# Side-chain changes in a nanobody designed against an Mrr domain protein

The starting design was a 119-residue nanobody directed at a type IV restriction endonuclease Mrr domain-containing protein from a Deltaproteobacteria bacterium. All structures and binding effects described here were model predictions, and experiments might show otherwise.

Target sequence: MSEILLYPDVAKWFKIYLQARHSHSVVKVYDSHKTNLSRLLFEKGLYRFFPEYNAFDIKIDITATIKSKRDFDLAFVECKLKPITLKDVGQIVGYSRVARPKYAFIISPEGISGALSSLLLTYGRYDILEYALNRRIRIAKWDIIRKEIDSSSFLPPGEFI

Starting nanobody: QVKLQESGGGLVQPGESLTLSCAVSVRVFSIDNMGWYRQAPGKQREMVASINKSGGPMYLDSVKGRFTVSRDNTKNTVKLQMNSLKPEDTAIYYCNAAGRRRGRVYDYWGQGTQVTVSS

In silico complex, binder last:
């Protein structure tokens, strides 16, 4: 199975997830795996609200926008077929420090690697997920059959609201 | 209240020049992005020229080489020098000031100034 085959279902889930939490906002979700963030923001007319946008030479599998009259936020999902590694976390943390999305997810049907599990679960190192004040990468197992995240797999615990 | 005051529009003949100017009433910080947009009757509004805080300009392809956008960050003013004007440049030109401050977006528009290039 190619990771690309996950994107339609993940994008559909992500729209529902975000819209439920931002009922007064317009939520749009894009398959952005072939389009860097700078280009996406330019093409959608959003560059005016991100002064650094032309420096956002990063690619995210799925990018969402959450827009109200006075607020504009980005949200990210990275999709993996294999267990999520520390390298994968490092990449999305780096991208999320640059673009400062309101939400940043990394998901896999196979969950996290043994090494990442040891850091997060055994040693409690949830600090490695922080990309901004009170904002951490959200990790979840993807349920291919139900086409949603497995809420019991959510890391850090308690970030599923 | 933020106000944008546009000036410099008018009626000109083809080949002539105009300078549009716009001042934004915000004085405590530099506006992230300022620019000029235009709308002709029956058409969608389009970006003509945009300039970010560092002075990086962008232009609509059809005006590149003829129009020059500039800004003064201290005064929060943006200017559009329009040379070699053509009848197809006839439109209402709107000043825009937009960006983000302390997590909040702002998107301010002027009322527009008419530019008419006689055919």

Residues are numbered sequentially along each chain, rather than by an antibody scheme.

The nanobody sat on a partly helical patch rich in aromatic side chains. In CDR1, Asp32 lay against target Pro51, and Asn33 hydrogen-bonded to the backbone of target Arg48. Framework Tyr37 hydrogen-bonded to target Tyr47, while Met58 of CDR2 rested on target Phe42, Tyr47 and Tyr53. CDR3 covered target Arg48 and Phe49 and reached residues 70 to 72, with salt bridges from its Asp107 to target Arg48 and from its Arg104 to target Asp71.

## Asn52Ser

Asn52Ser, placed in the starting design, left predicted binding about where it was. Asn52 of CDR2 had only grazed target Asn54, and the shorter serine made no lasting contact, so there was apparently little to lose. The starting design remained the running best.

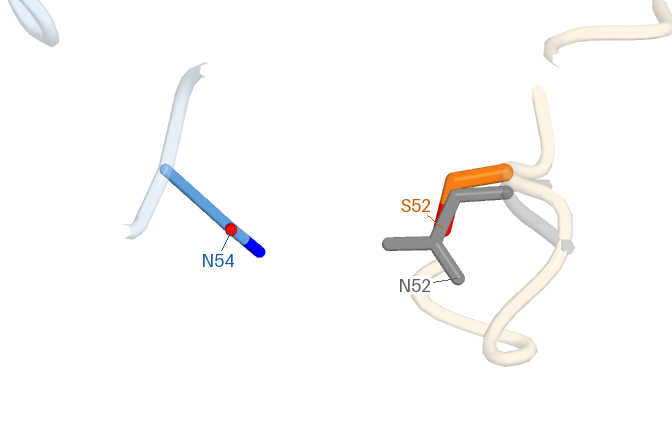
Asn52Ser near target Asn54, with the old side chain in gray, the new one in orange and target residues in blue. Throughout, dashed lines are the polar contacts of just the one model drawn; some don't hold up in repeat predictions, and the text doesn't count them.

## Arg100Tyr

The Arg100Tyr mutant showed poorer predicted binding and was dropped. Arg100 of CDR3 had hydrogen-bonded to the backbone of target Phe49 and Phe72. Tyrosine lacks arginine's flexible reach and multiple hydrogen-bond donors, but the mutant could not be placed reliably, so its contacts were unknown.

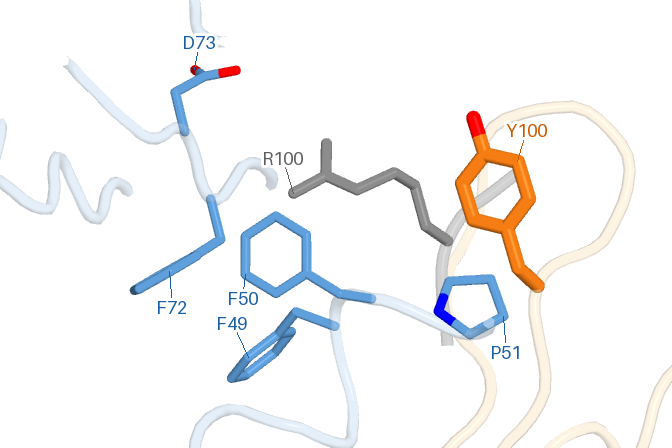
Arg100Tyr with target Phe49, Phe50, Pro51, Phe72 and Asp73.

## Arg100Phe

The Arg100Phe mutant was predicted to bind more strongly and became the running best. In place of arginine's hydrogen bonds, the ring packed against target Phe49, Phe50 and Pro51. Binder Asn33 and Gly99 lost their hydrogen bonds to the target Arg48 backbone, while Asn33 and Tyr37 settled against target Tyr47. Nonpolar packing probably repaid the losses, and the contrast with tyrosine suggested that a hydroxyl was poorly accommodated here.

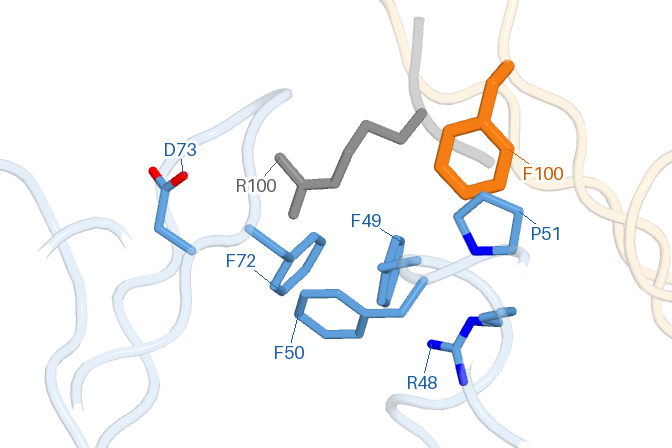
Arg100Phe with target Arg48, Phe49, Phe50, Pro51, Phe72 and Asp73.

## Pro57Ala

Carrying Pro57Ala, the binder was essentially unchanged in predicted binding, and the change was not kept. Pro57 of CDR2 had made no stable contact, and alanine merely brushed target Asn54. Binder Gly56 lost its backbone hydrogen bond to that residue while Phe100 gained contact with target Arg48, shifts that may have offset each other.

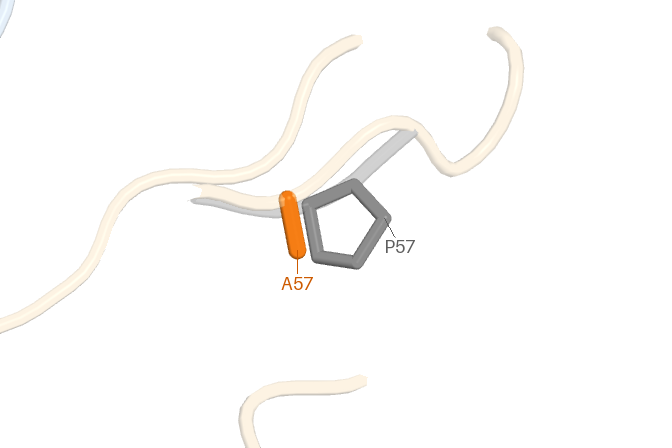
Pro57Ala, with no target residue close enough to be drawn.

## Ser50Tyr

With Ser50Tyr, predicted binding fell sharply, and the mutant was discarded. Ser50 of CDR2 had nestled against target Phe42 and Tyr47 and hydrogen-bonded to target Tyr53. No dependable pose emerged for the mutant. A space already lined by aromatic rings probably had no room for another.

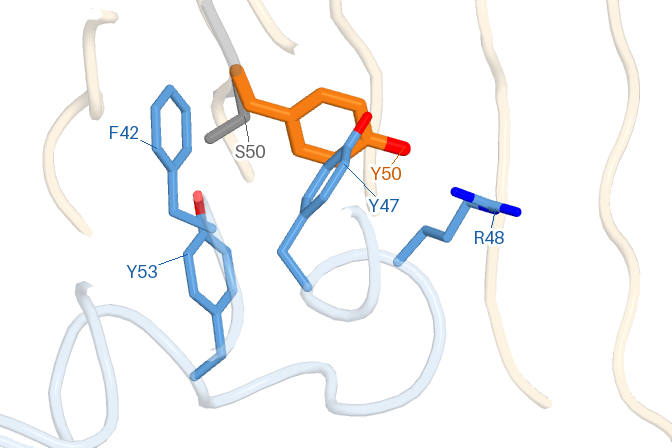
Ser50Tyr laid onto the earlier design's pose, with target Phe42, Tyr47, Arg48 and Tyr53.

## Gly35Arg/Gly56Arg/Tyr59Phe/Asn96Phe

Gly35Arg/Gly56Arg/Tyr59Phe/Asn96Phe shifted predicted binding very unfavorably and was not kept. Binder Gly35 had lain at the edge of target Tyr47, and Asn96 had hydrogen-bonded to that tyrosine and leaned on target Arg48. The backbones of binder Gly56 and Tyr59 had bonded to target Asn54 and Arg39, respectively. Added bulk near target Tyr47 was a plausible cause, but the pose was uncertain and no single change could be blamed.

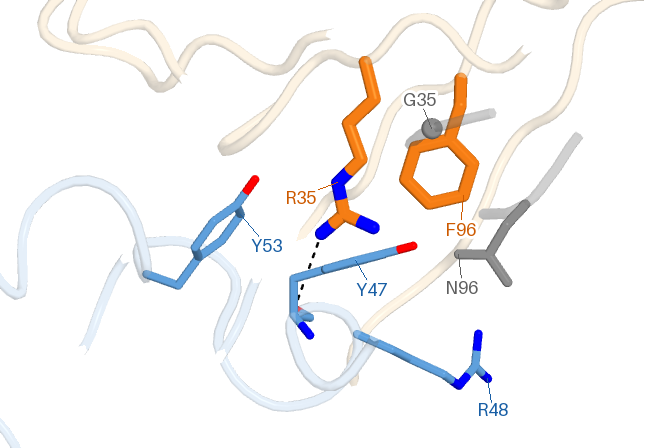
Gly35Arg and Asn96Phe with target Tyr47, Arg48 and Tyr53.

## Asn33Gln

The Asn33Gln mutant showed weaker computed binding and was set aside. Binder Asn33 had hydrogen-bonded to the backbone of target Tyr47 and packed against target Tyr47 and Tyr53. Glutamine carries the same amide one carbon farther out, which may have spoiled that geometry, although there was no reliable pose to confirm it.

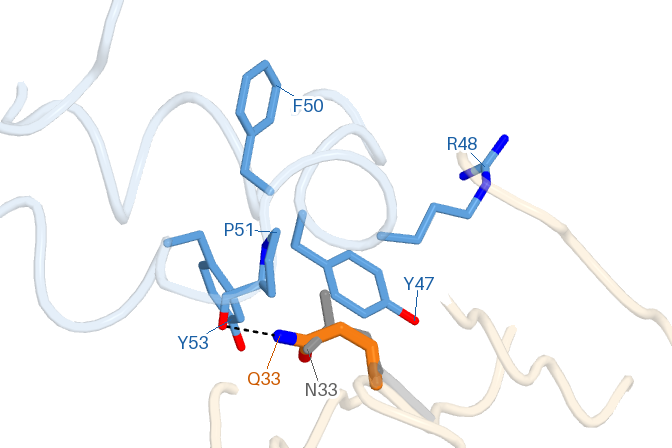
Asn33Gln with target Tyr47, Arg48, Phe50, Pro51 and Tyr53.

## Asn52Ser with Phe100 present

Tried on the design carrying Phe100, Asn52Ser was predicted to bind more strongly than the running best, and replaced it. Binder Asn52 now hydrogen-bonded to target Asn54, and serine did the same, so the contacts did not explain the gain. A change that had been neutral earlier helped in this setting, perhaps because the interface had shifted.

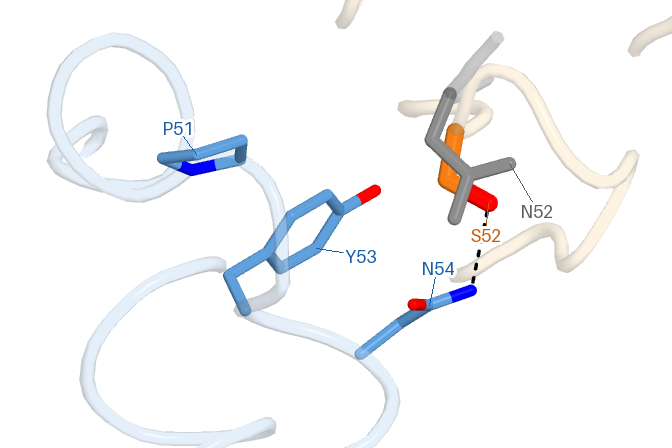
Asn52Ser with target Pro51, Tyr53 and Asn54.

## Ser50Trp/Ser54Thr/Gly56Leu/Phe100Gln

Carrying Ser50Trp/Ser54Thr/Gly56Leu/Phe100Gln, the binder was severely impaired in predicted binding, and the changes were dropped. Tryptophan replaced the small serine facing target Phe42, Tyr47 and Tyr53, and glutamine replaced the ring lying along target Arg48 to Pro51. Binder Ser54 and Gly56, both beside target Asn54, also grew. Crowding and lost packing could each have contributed, but the mutant had no trustworthy pose and the effects could not be separated.

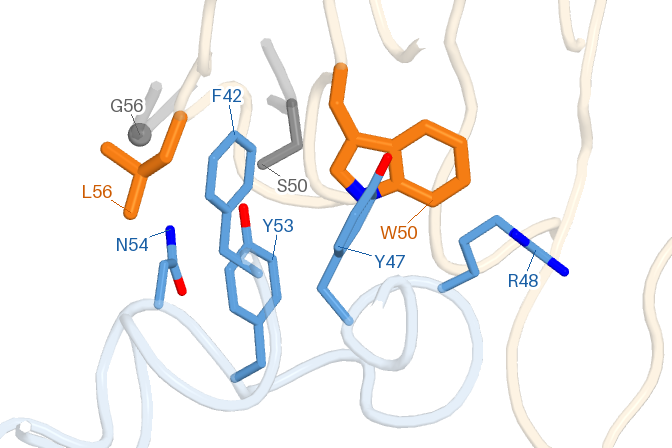
Ser50Trp and Gly56Leu with target Phe42, Tyr47, Arg48, Tyr53 and Asn54.

## Asn33His

With Asn33His, predicted binding went down, and asparagine was retained. Histidine kept asparagine's hydrogen bonds to the backbone of target Tyr47 and Phe50, added one to target Pro51, and packed more widely. However, binder Asn96 lost contact with target Arg48, and binder Asp61 came near the like-charged target Glu43. These costs may have outweighed the richer local contacts.

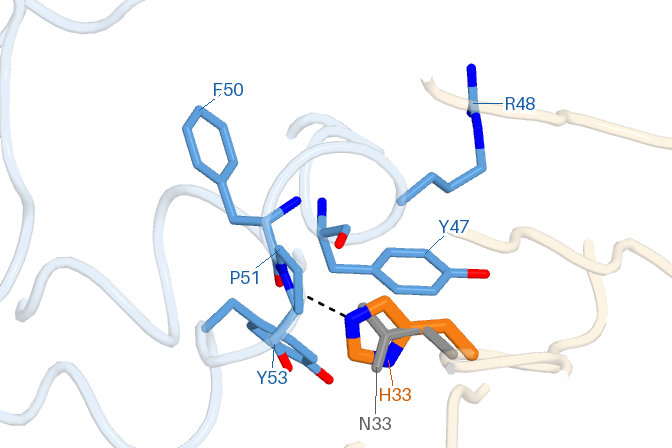
Asn33His with target Tyr47, Arg48, Phe50, Pro51 and Tyr53.

## Ser50Gly/Ser52Asp

Ser50Gly/Ser52Asp, placed in the running best, shifted predicted binding unfavorably and was not adopted. Glycine gave up serine's hydrogen bond to target Tyr53 and only skimmed the surrounding rings, whereas binder Asp52 preserved the bond to target Asn54. A gap at position 50 seemed the likelier cause, though the new charge could also have mattered.

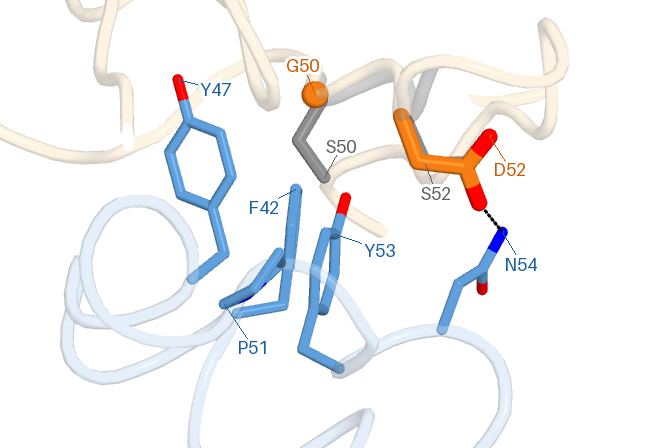
Ser50Gly and Ser52Asp with target Phe42, Tyr47, Pro51, Tyr53 and Asn54.

## Asn96Tyr

The Asn96Tyr mutant showed much poorer predicted binding and was discarded. Asn96, at the base of CDR3, had hydrogen-bonded to target Tyr47 and touched target Arg48. The mutant could not be positioned with confidence. Like the earlier mutant containing Phe96, it suggested that a large ring did not fit where the compact amide had.

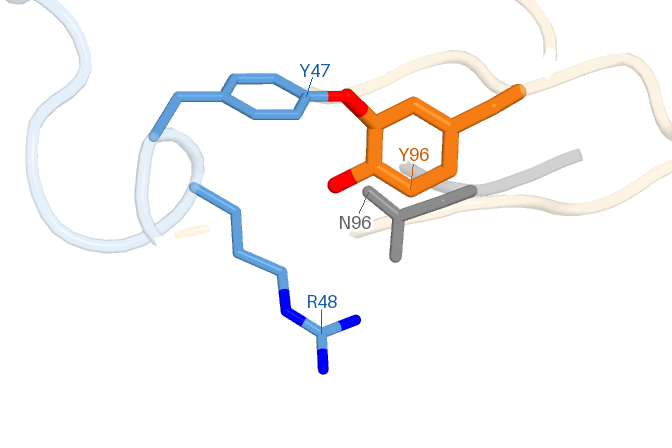
Asn96Tyr with target Tyr47 and Arg48.

## Phe29Ser/Asn33His/Ser50Val/Pro57Ala

The Phe29Ser/Asn33His/Ser50Val/Pro57Ala mutant was predicted to bind more strongly and became the running best. Binder Val50 gave up serine's hydrogen bond but offered a small nonpolar surface to target Phe42 and Tyr47. His33 kept the bonds to the backbone of target Tyr47 and Phe50 and added packing against target Pro51. Binder position 29 stayed off the interface, and Ala57 just reached target Asn54.

Elsewhere, binder Phe100 gained a backbone hydrogen bond with target Arg48, and Ser52 lost its bond to target Asn54. Since histidine alone had been unfavorable and alanine alone neutral, the gain belonged to the combination.

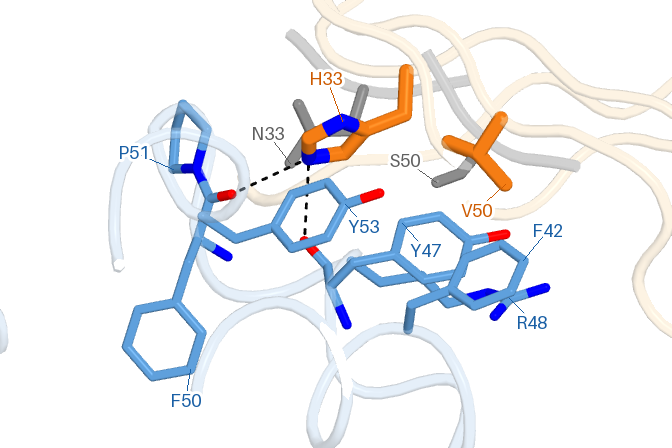
Asn33His and Ser50Val with target Phe42, Tyr47, Arg48, Phe50, Pro51 and Tyr53.

## Val50Gly/Ala57Leu

Carrying Val50Gly/Ala57Leu, the binder was greatly impaired in modelled binding, and neither change was kept. Glycine removed the side chain packed against target Phe42 and Tyr47, while leucine added bulk near target Asn54. With no reliable pose the cause stayed open, although both mutants containing Gly50 had now fared worse.

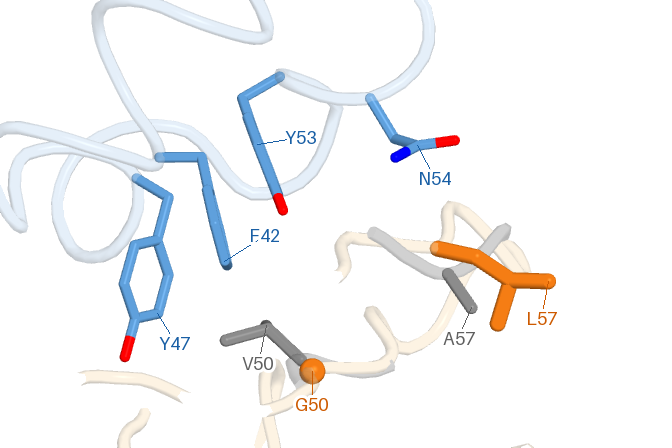
Val50Gly and Ala57Leu laid onto the earlier design's pose, with target Phe42, Tyr47, Tyr53 and Asn54.

## His33Asn

With His33Asn, predicted binding dropped steeply, so histidine stayed. The reversion removed a ring that had bonded to the target backbone and packed against target Tyr47, Pro51 and Tyr53, and it left the pose uncertain. Histidine, unfavorable beside Ser50, had thus become important in this design. Nearby Val50 may have altered its fit, though Ser29 or Ala57 could also have been responsible.

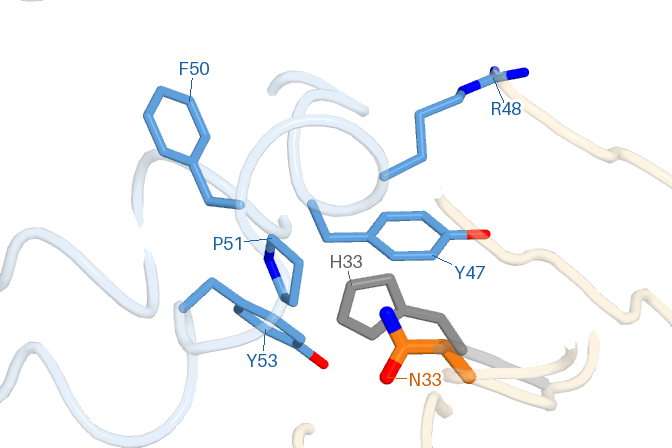
His33Asn with target Tyr47, Arg48, Phe50, Pro51 and Tyr53.

## Gly99Asn/Val105Pro

Gly99Asn/Val105Pro shifted predicted binding favorably and was carried forward. Binder Pro105 packed against target Arg48 and Phe49 as valine had, while Asn99 lost glycine's faint contact with target Arg48. Binder Phe100 gained packing on target Pro51 but lost its backbone bond to target Arg48, and framework Met47 regained contact with target Tyr47. Both changes restrict backbone freedom and may have steadied CDR3, but neither was tested alone.

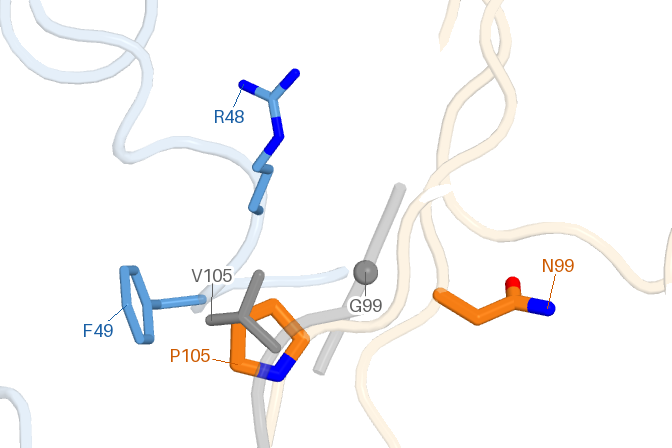
Gly99Asn and Val105Pro with target Arg48 and Phe49.

## The final design

The best design overall carried Phe29Ser/Asn33His/Ser50Val/Asn52Ser/Pro57Ala/Gly99Asn/Arg100Phe/Val105Pro. It was predicted to bind far better than the starting design, with moderate confidence in the modelled interface.

Final nanobody: QVKLQESGGGLVQPGESLTLSCAVSVRVSSIDHMGWYRQAPGKQREMVAVISKSGGAMYLDSVKGRFTVSRDNTKNTVKLQMNSLKPEDTAIYYCNAANFRRGRPYDYWGQGTQVTVSS

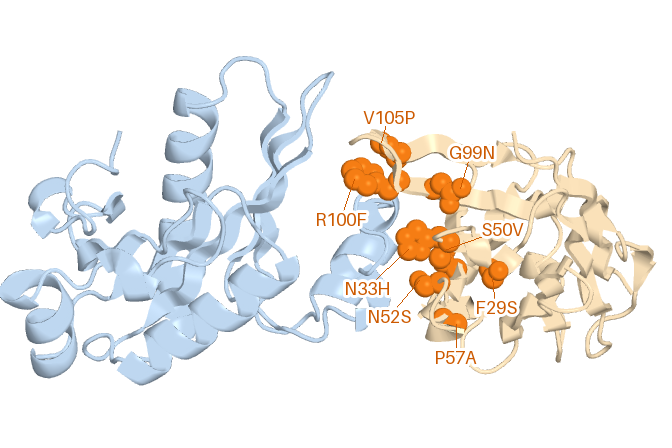
The final complex, with the target in pale blue, the binder in pale orange and the side chains that differ from the start as orange spheres.

## What the target wants from a binder

The predictions favored close packing on the target's aromatic patch. Target Phe42 and Tyr47 suited a small side chain at binder position 50, finally valine, flanked by Met47 and Met58. Target Phe49 and Pro51 suited phenylalanine at binder position 100, with Pro105 also covering target Phe49 and Arg48. Binder position 33 called for a side chain able both to pack and to hydrogen-bond to the backbone of target Tyr47 and Phe50. Asparagine was preferred earlier, and histidine once Ser29, Val50 and Ala57 were present.

Polar contacts completed the modelled interface. Binder Tyr37 hydrogen-bonded to target Tyr47 and Arg48, and binder Asp107 and Asp61 formed salt bridges with target Arg48 and Arg39, respectively, although none of these binder residues was varied. Serine was favored at binder position 52 once Phe100 was in place.

The predictions disfavored tyrosine at binder positions 50, 96 and 100, and glutamine at 33. Glycine or tryptophan at 50, phenylalanine at 96 and large side chains at 35 or 56 were also suspect, though they were tried only alongside other changes.